Scientist: The target is a DUF4250 domain-containing protein from a Verrucomicrobiales bacterium.

Target sequence: MKLTSFETIDSHLLFGLLNTALRNDFDDLEDLSKFHDLDQERLLQKLREAGYHYRADLNQFRPTASR

Starting binder: MSRRERRRRKERILRRLARKAERIEGLDPQLEMFFLLFRKLLGEEENREEVREDLEILKEYMRKKAAEIPDENVRRKAEELMEEVFSLD

Predicted complex (target, then binder):
């Protein structure tokens, strides 16, 4: 799936799509952002507003609040 | 049951459920994408334990999206399909 227009994608769907792409296809978020020609800061803000943050050590987005 | 037998059974069930999802006329395209992603993650779960938390998060939001469907017939079909898919563990 192309993530070029990520801003129209439901943020929780986007969470799952990004994690899947990072696990299988990309070494880090910068690599993914370059491949899809997307604004990494806007991507991060969208996920943050939905309650997710990027963990570089895991190469995955995770919920910000742990329960 | 062997690991190979569990995978084969799960794959057969997932193919049947994918055909059911394609038949739900009027389903929100993004909800259809949720179903496709959930199927993919179920296939990856046996090899990547970290995806299990992602599956639980997606279940929560798929339920919310389905409950928001205005057409009762479409909503009922979507919710029935979700619970069948979620029961695959």
């Amino acid at each position: 799936m192309k993530l070029t227009s990520f801003e129209t994608i439901d943020s929780h769907l986007l969470f799952g799509l990004l994690n899947t792409a990072l696990r299988n296809d990309f070494d880090d978020l910068e690599d993914l952002s370059k491949f899809h020609d997307l604004d990494q800061e806007r991507l991060l803000q969208k996920l943050r507003e939905a309650g997710y943050h990027y963990r570089a050590d895991l190469n995955q987005f995770r919920p910000t609040a742990s329960r | 049951m062997s690991r190979r037998e569990r995978r084969r059974r799960k794959e057969r069930i997932l193919r049947r459920l994918a055909r059911k999802a394609e038949r739900i006329e009027g389903l929100d395209p993004q909800l259809e994408m949720f179903f496709l992603l959930f199927r993919k993650l179920l296939g990856e779960e046996e090899n990547r334990e970290e995806v299990r938390e992602d599956l639980e998060i997606l279940k929560e939001y798929m339920r919310k999206k389905a409950a928001e469907i205005p057409d009762e017939n479409v909503r009922r079909k979507a919710e029935e399909l979700m619970e069948e898919v979620f029961s695959l563990d």

All structures and outcomes here are computed predictions, not laboratory measurements.

The first round makes the binder replacements Phe34→Asn/Leu41→Ala/Leu58→Trp. Phe34 rests against target Asp10, His12 and Leu13, while both leucines only graze the target. How does affinity respond?

Colleague: Predicted affinity falls sharply, and no reliable bound arrangement emerges. Losing the aromatic ring is a plausible cause, though the replacements can't be separated.

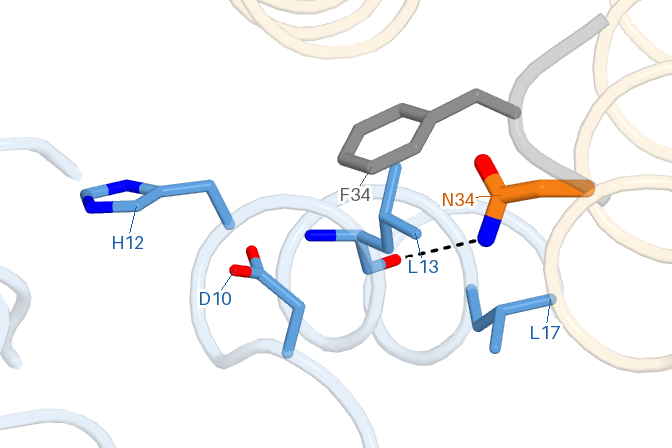
Phe34→Asn, with the old side chain gray, the new one orange, and target Asp10, His12, Leu13 and Leu17 blue. Here and below, any dashes link polar atoms that lie close in one sampled model; a bond that most other predictions lack is treated as absent in the text.

Scientist: Next is Phe34→Val/Leu41→Tyr/Glu50→Trp. Leu41 skims target Thr20 and Arg23, and Glu50 skims target Arg23 and Arg62. Does this bind worse than the reference, still the starting design?

Colleague: Yes, it's predicted to be worse. Tyr41 hydrogen-bonds to target Gly16 and Arg23, and Trp50 reaches target Leu58 and Gln60. But Val34 keeps only target Leu13, a loss that may outweigh those additions.

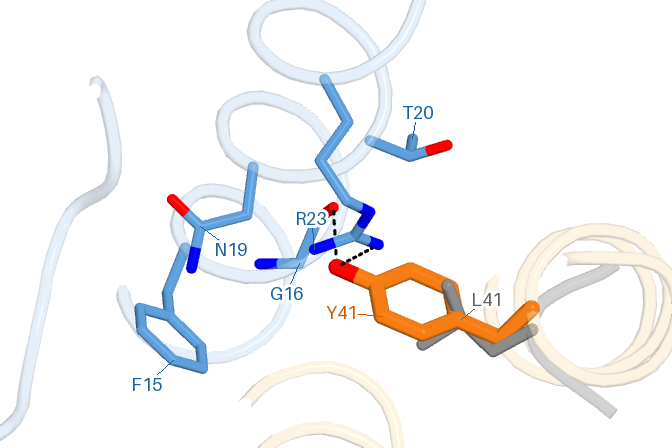
Leu41→Tyr beside target Gly16, Thr20 and Arg23.

Scientist: Met33 lies against target Met1 and Leu13, Lys40 meets target Thr20, and Glu53 forms a salt bridge with target Arg62. Is Met33→Phe/Lys40→Glu/Glu53→Ala tighter, looser or the same?

Colleague: Looser, in the prediction. Phe33 keeps the same partners, but Glu40 hardly reaches target Thr20. Target Arg62 pairs with binder Glu50 instead of positions 53 and 54, which may be a poor exchange.

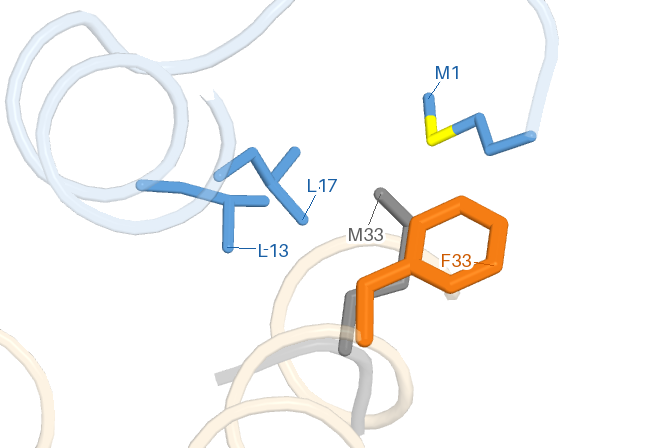
Met33→Phe near target Met1, Leu13 and Leu17.

Scientist: Would Leu31→Met/Glu53→Met/Tyr61→Ala strengthen the grip? Leu31 has no lasting target contact, Glu53 has that salt bridge, and Tyr61 leans on target His12.

Colleague: Yes, modelled binding strengthens, and this becomes the reference. Met53 lies along target Arg62, Ala61 still meets target His12, and Met31 stays off the interface. Nonpolar packing may suit that arginine's long side chain, but no single replacement can take the credit.

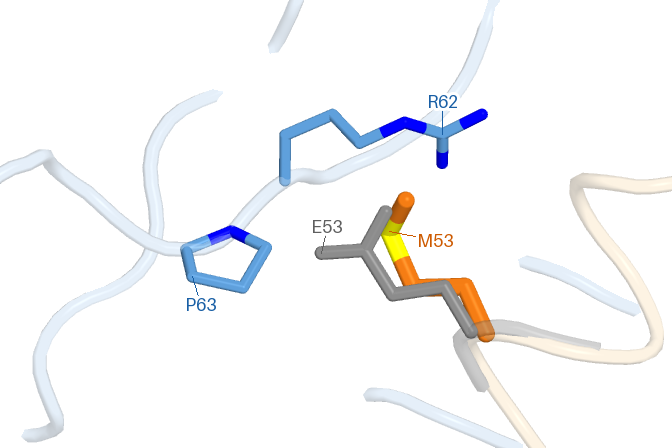
Glu53→Met beside target Arg62 and Pro63.

Scientist: Is Leu37→Glu/Leu41→Ser/Glu44→His an upgrade? Leu37, in the binder's second helix, covers target Gly16 and Leu17. Glu44, in a loop, pairs with target Arg23 and hydrogen-bonds to target Asn24.

Colleague: No, it's a large predicted downgrade. Glu37 loses target Gly16, His44 loses the salt bridge, and binder Phe34 and Met53 lose packing too. A carboxylate is probably costly on that nonpolar patch, where it must shed water.

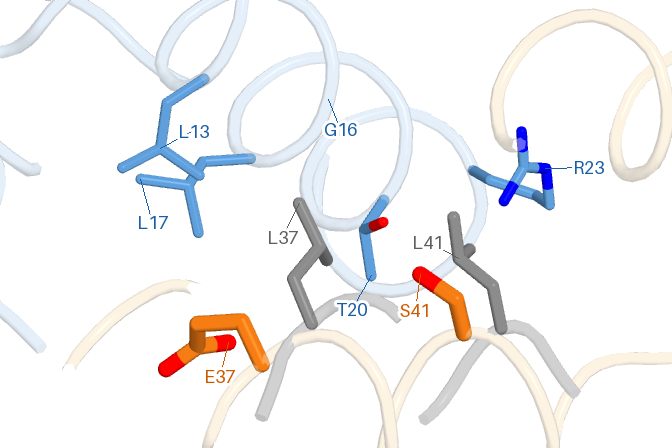
Leu37→Glu/Leu41→Ser facing target Gly16, Leu17, Thr20 and Arg23.

Scientist: What does Met33→Asn/Leu41→Ala/Leu58→Glu do to affinity? Met33 covers target Met1 and Leu13, Leu41 is peripheral, and Leu58 brushes target His12.

Colleague: Computed affinity drops steeply, with no dependable placement of the binder. Removing these large hydrophobic side chains might weaken both the interface and the binder's own helix packing.

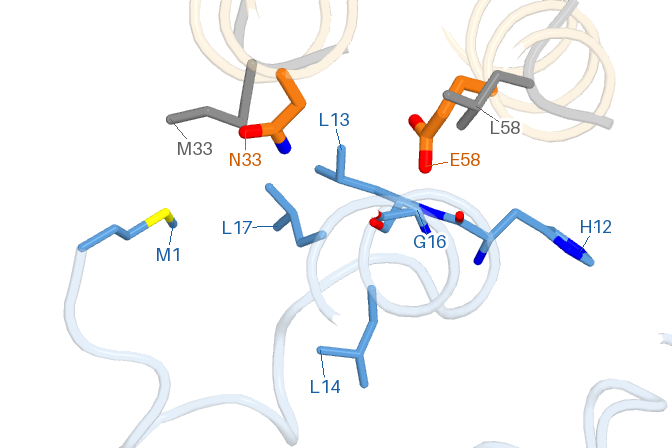
Met33→Asn/Leu58→Glu overlaid on the earlier design's pose, near target Met1, His12 and Leu13.

Scientist: What's the verdict on Met33→Gln/Glu50→Gln/Lys65→Arg? Met33 has those same partners, Glu50 now rests on target Arg23, and Lys65 scarcely reaches target Asp10.

Colleague: Tighter, by prediction, so these replacements join the reference. Gln33 retains target Met1 and Leu13, Gln50 meets target Gln60, and binder Asn47 settles against target Arg23. Arg65 forms a salt bridge with target Asp10. Arginine's longer reach may help, though its contribution isn't isolated.

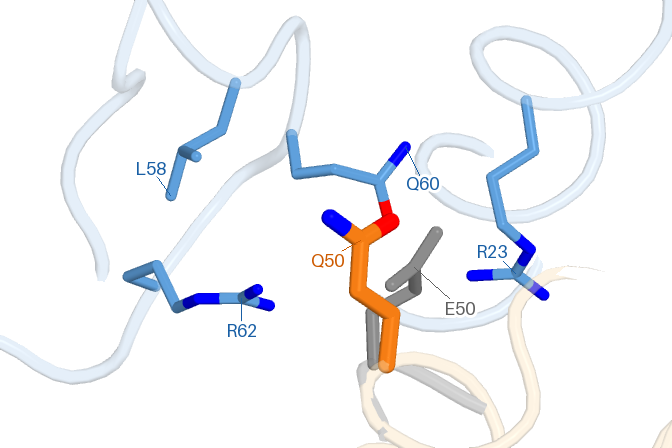
Glu50→Gln among target Arg23, Leu58, Gln60 and Arg62.

Scientist: Gln30 touches target Met1 and Ile9 and hydrogen-bonds to the target backbone at Thr8 and Asp10. Does Gln30→Asn/Phe34→Ile/Gln50→Arg grip more strongly?

Colleague: No, the modelled grip is far weaker. Asn30 loses the bond to target Thr8, Ile34 holds only target Leu13, and Arg50 moves against target Arg23. Shorter reach, the missing ring and neighbouring positive charges could all contribute.

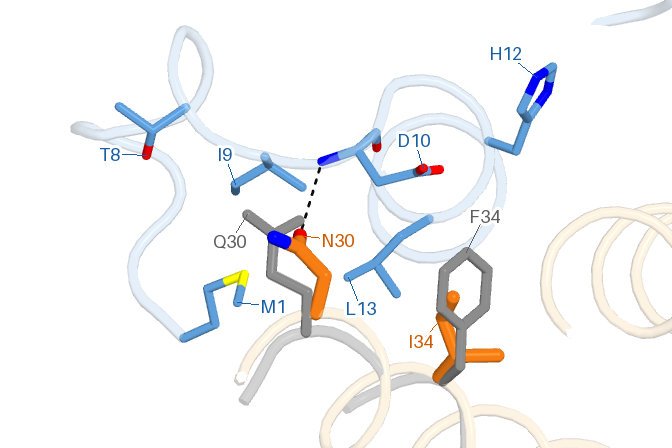
Gln30→Asn/Phe34→Ile beside target Thr8, Asp10, His12 and Leu13.

Scientist: In the binder's third helix, Asp54 touches target Phe15, hydrogen-bonds to target Asn19 and pairs with target Arg23. Ile57 nestles against target Phe15, Tyr52 and Pro63. Is Gln50→Asn/Asp54→Arg/Ile57→Phe an upgrade?

Colleague: No, it's a severe predicted downgrade, without a trustworthy complex. Arg54 would probably repel target Arg23, and Phe57 may crowd its site.

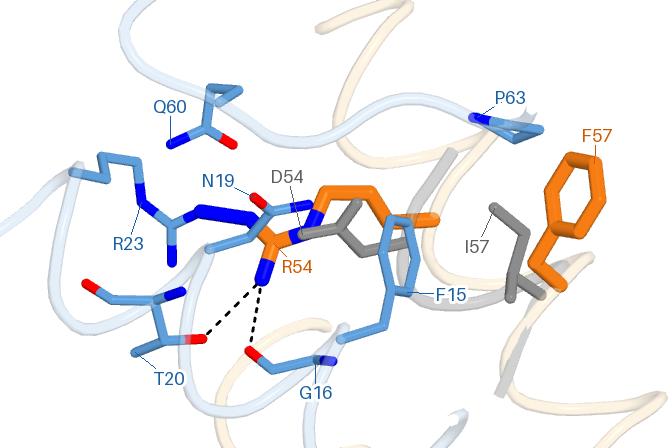
Asp54→Arg/Ile57→Phe near target Phe15, Asn19, Arg23 and Pro63.

Scientist: Asp54→Ala/Ile57→Val/Arg65→Trp trims those same two side chains and replaces the arginine paired with target Asp10. What happens to affinity?

Colleague: It's expected to decrease greatly, and the binder's position becomes uncertain. Neither alanine nor tryptophan can form a salt bridge, so lost charge pairing is a likely cause.

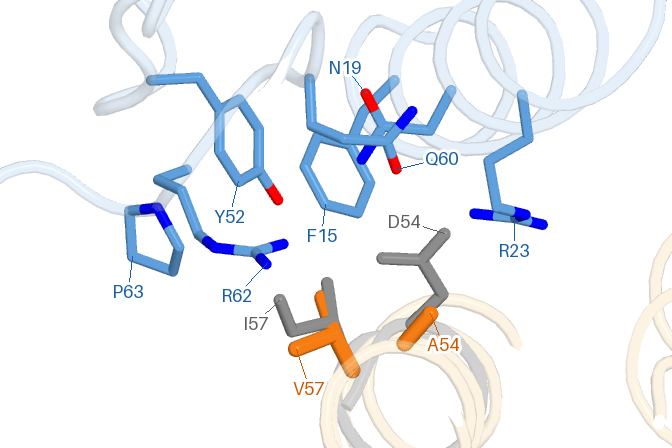
Asp54→Ala/Ile57→Val overlaid on the earlier design's pose, near target Phe15, Arg23, Tyr52 and Pro63.

Scientist: Is Phe34→Tyr/Ile57→Gly/Leu58→Tyr worse than the reference? It alters two residues beside target His12 and removes the side chain resting on target Phe15, Tyr52 and Pro63.

Colleague: Yes, far worse in the prediction. Tyr34 keeps the ring's contacts and adds hydrogen bonds to target Asp10 and the Leu13 backbone, while Tyr58 also reaches target Leu13. Gly57, however, holds nothing steadily. That lost packing, with glycine's tendency to loosen helices, may dominate.

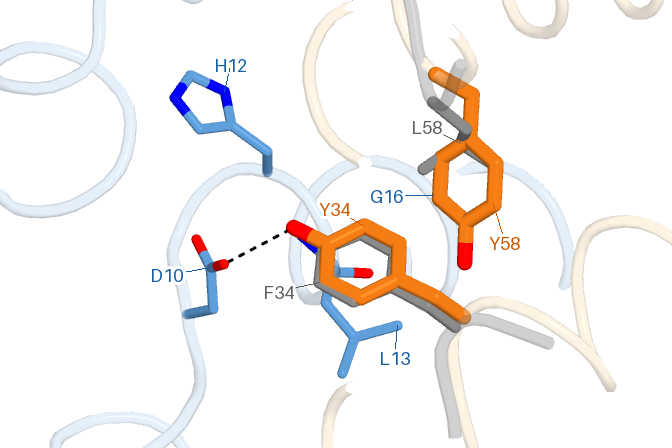
Phe34→Tyr/Leu58→Tyr beside target Asp10, His12, Leu13 and Gly16.

Scientist: Gln33 sits on target Met1 and Leu13, Lys40 sits on target Thr20, and Leu41 grazes target Thr20 and Arg23. Is Gln33→Phe/Lys40→Ser/Leu41→His tighter, looser or unchanged?

Colleague: Much looser, as modelled. Phe33 keeps both partners, Ser40 and His41 make only glancing contact, and binder Asp54 loses its bridge to target Arg23. That indirect loss may matter, alongside the thinner packing on target Thr20.

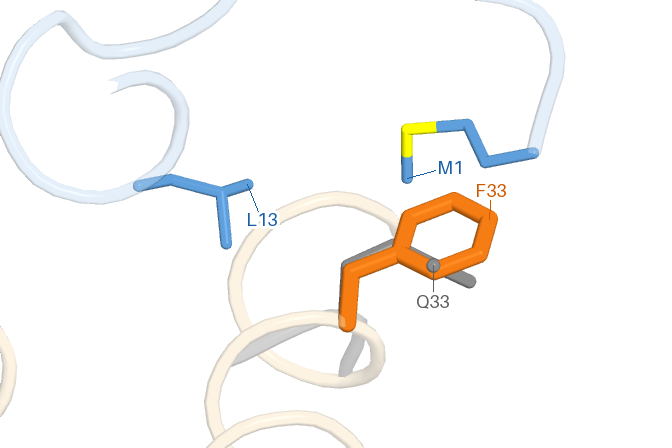
Gln33→Phe against target Met1 and Leu13.

Scientist: Would Gln30→Phe/Leu37→Glu/Val51→Glu strengthen binding? Gln30 bonds to the target backbone, Leu37 covers target Gly16 and Leu17, and Val51 leans on target Arg23.

Colleague: No, predicted binding weakens drastically, leaving no convincing arrangement. Phenylalanine can't supply glutamine's hydrogen bonds, and a charge at binder position 37 is again suspect.

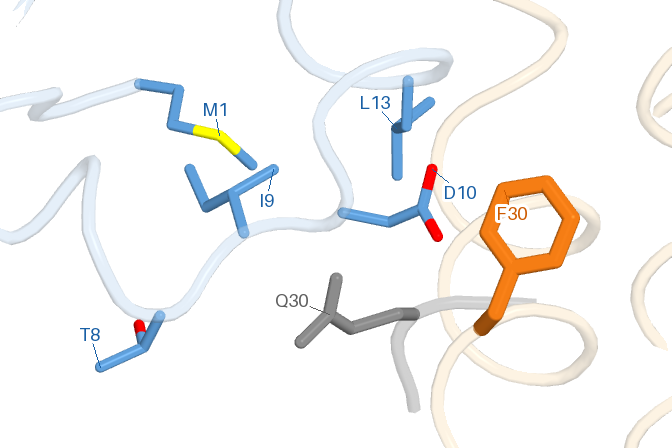
Gln30→Phe near target Met1, Thr8, Ile9 and Asp10.

Scientist: Is Pro29→Glu/Leu37→Val/Gln50→Glu an upgrade? Pro29 has no consistent partner, Leu37 covers that nonpolar patch, and Gln50 touches target Gln60.

Colleague: No, it's a predicted sideways move, so the reference stays. Glu29 picks up target Met1, Glu50 only skims the target, and Val37 preserves contact with target Gly16 and Leu17. A smaller hydrophobic side chain seems tolerable there.

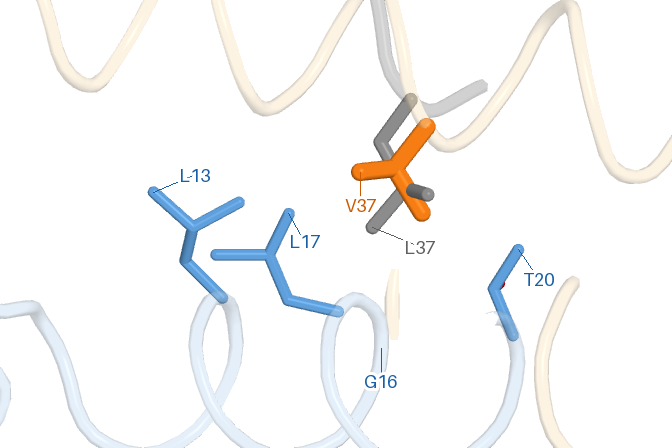
Leu37→Val facing target Leu13, Gly16, Leu17 and Thr20.

Scientist: How does Leu37→Asn/Val51→Ile/Ser87→Ala affect affinity? Besides that same leucine, it changes the valine on target Arg23 and a fourth-helix serine with no steady target contact.

Colleague: Computed affinity decreases. Asn37 hydrogen-bonds to target Thr20 and the Gly16 backbone, Ile51 keeps target Arg23, and Ala87 remains uninvolved. The new bonds may not repay the cost of taking an amide out of water.

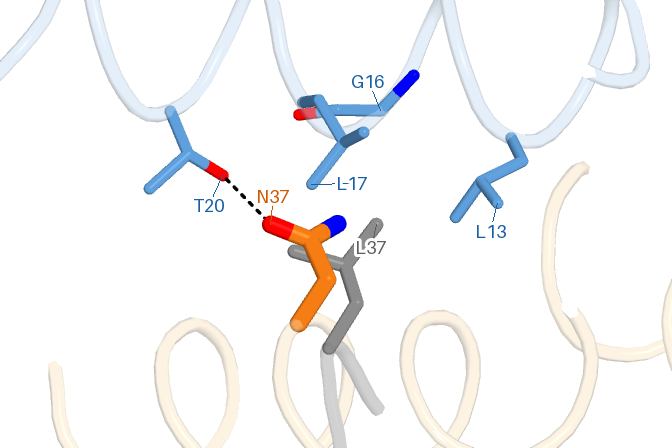
Leu37→Asn beside target Gly16, Leu17 and Thr20.

Scientist: Phe34 and Leu37 together cover the target helix from His12 to Leu17, and Gln50 meets target Gln60. Does Phe34→Arg/Leu37→Met/Gln50→Asn bind worse than the reference?

Colleague: Yes, it's predicted to be much worse, with no well-defined complex to inspect. Putting a flexible, charged side chain where the ring meets target Leu13 is a plausible cause.

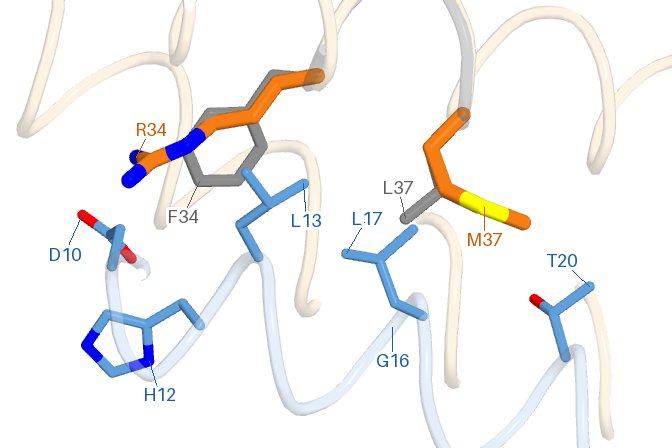
Phe34→Arg/Leu37→Met overlaid on the earlier design's pose, near target His12, Leu13, Gly16 and Leu17.

Scientist: What's the verdict on Lys40→Gln/Glu44→Asn/Val51→Asp? Lys40 touches target Thr20, Glu44 engages target Arg23 and Asn24, and Val51 rests on that arginine.

Colleague: Looser, by prediction. Asp51 gains a salt bridge to target Arg23, but binder positions 44 and 54 lose theirs, and Gln40 only brushes the target. The new carboxylate may compete with the existing network instead of extending it.

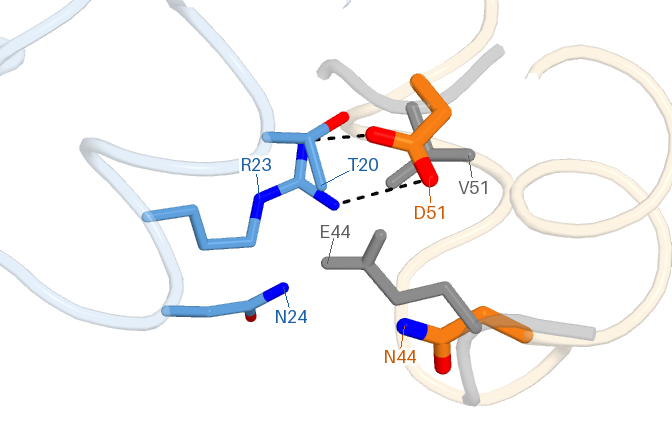
Glu44→Asn/Val51→Asp around target Thr20, Arg23 and Asn24.

Scientist: Which design comes out best overall?

Colleague: The predictions favor the one carrying Leu31→Met/Glu53→Met/Tyr61→Ala and Met33→Gln/Glu50→Gln/Lys65→Arg, whose interface is modelled with confidence.

Final binder: MSRRERRRRKERILRRLARKAERIEGLDPQMEQFFLLFRKLLGEEENREQVRMDLEILKEAMRKRAAEIPDENVRRKAEELMEEVFSLD

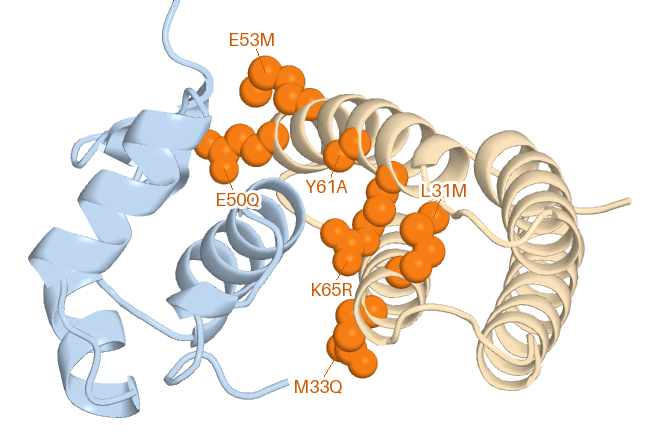
The final complex, with the target pale blue, the binder pale orange, and side chains differing from the start as orange spheres.

Scientist: So what does this target want from a binder?

Colleague: The predictions favor two helices combining hydrophobic packing with well-placed polar groups, though grouped replacements make each preference an inference.

On the binder's second helix, they favor Gln30 reaching the target backbone, Phe34 against target His12 and Leu13, and leucine or valine at 37 over target Gly16 and Leu17. Position 33 suits a long, flexible glutamine or methionine, and Lys40 covers target Thr20.

On the third helix, they favor Ile57 against target Phe15, Tyr52 and Pro63, and Asp54 joining the loop's Glu44 around target Arg23. Met53 along target Arg62 and Arg65 paired with target Asp10 both accompany improvements.

The predictions discourage losing the ring at binder position 34, placing polar groups at 37, removing the acid at 54 or stripping the side chain from 57. Extra hydrogen bonds don't appear to make up for lost packing.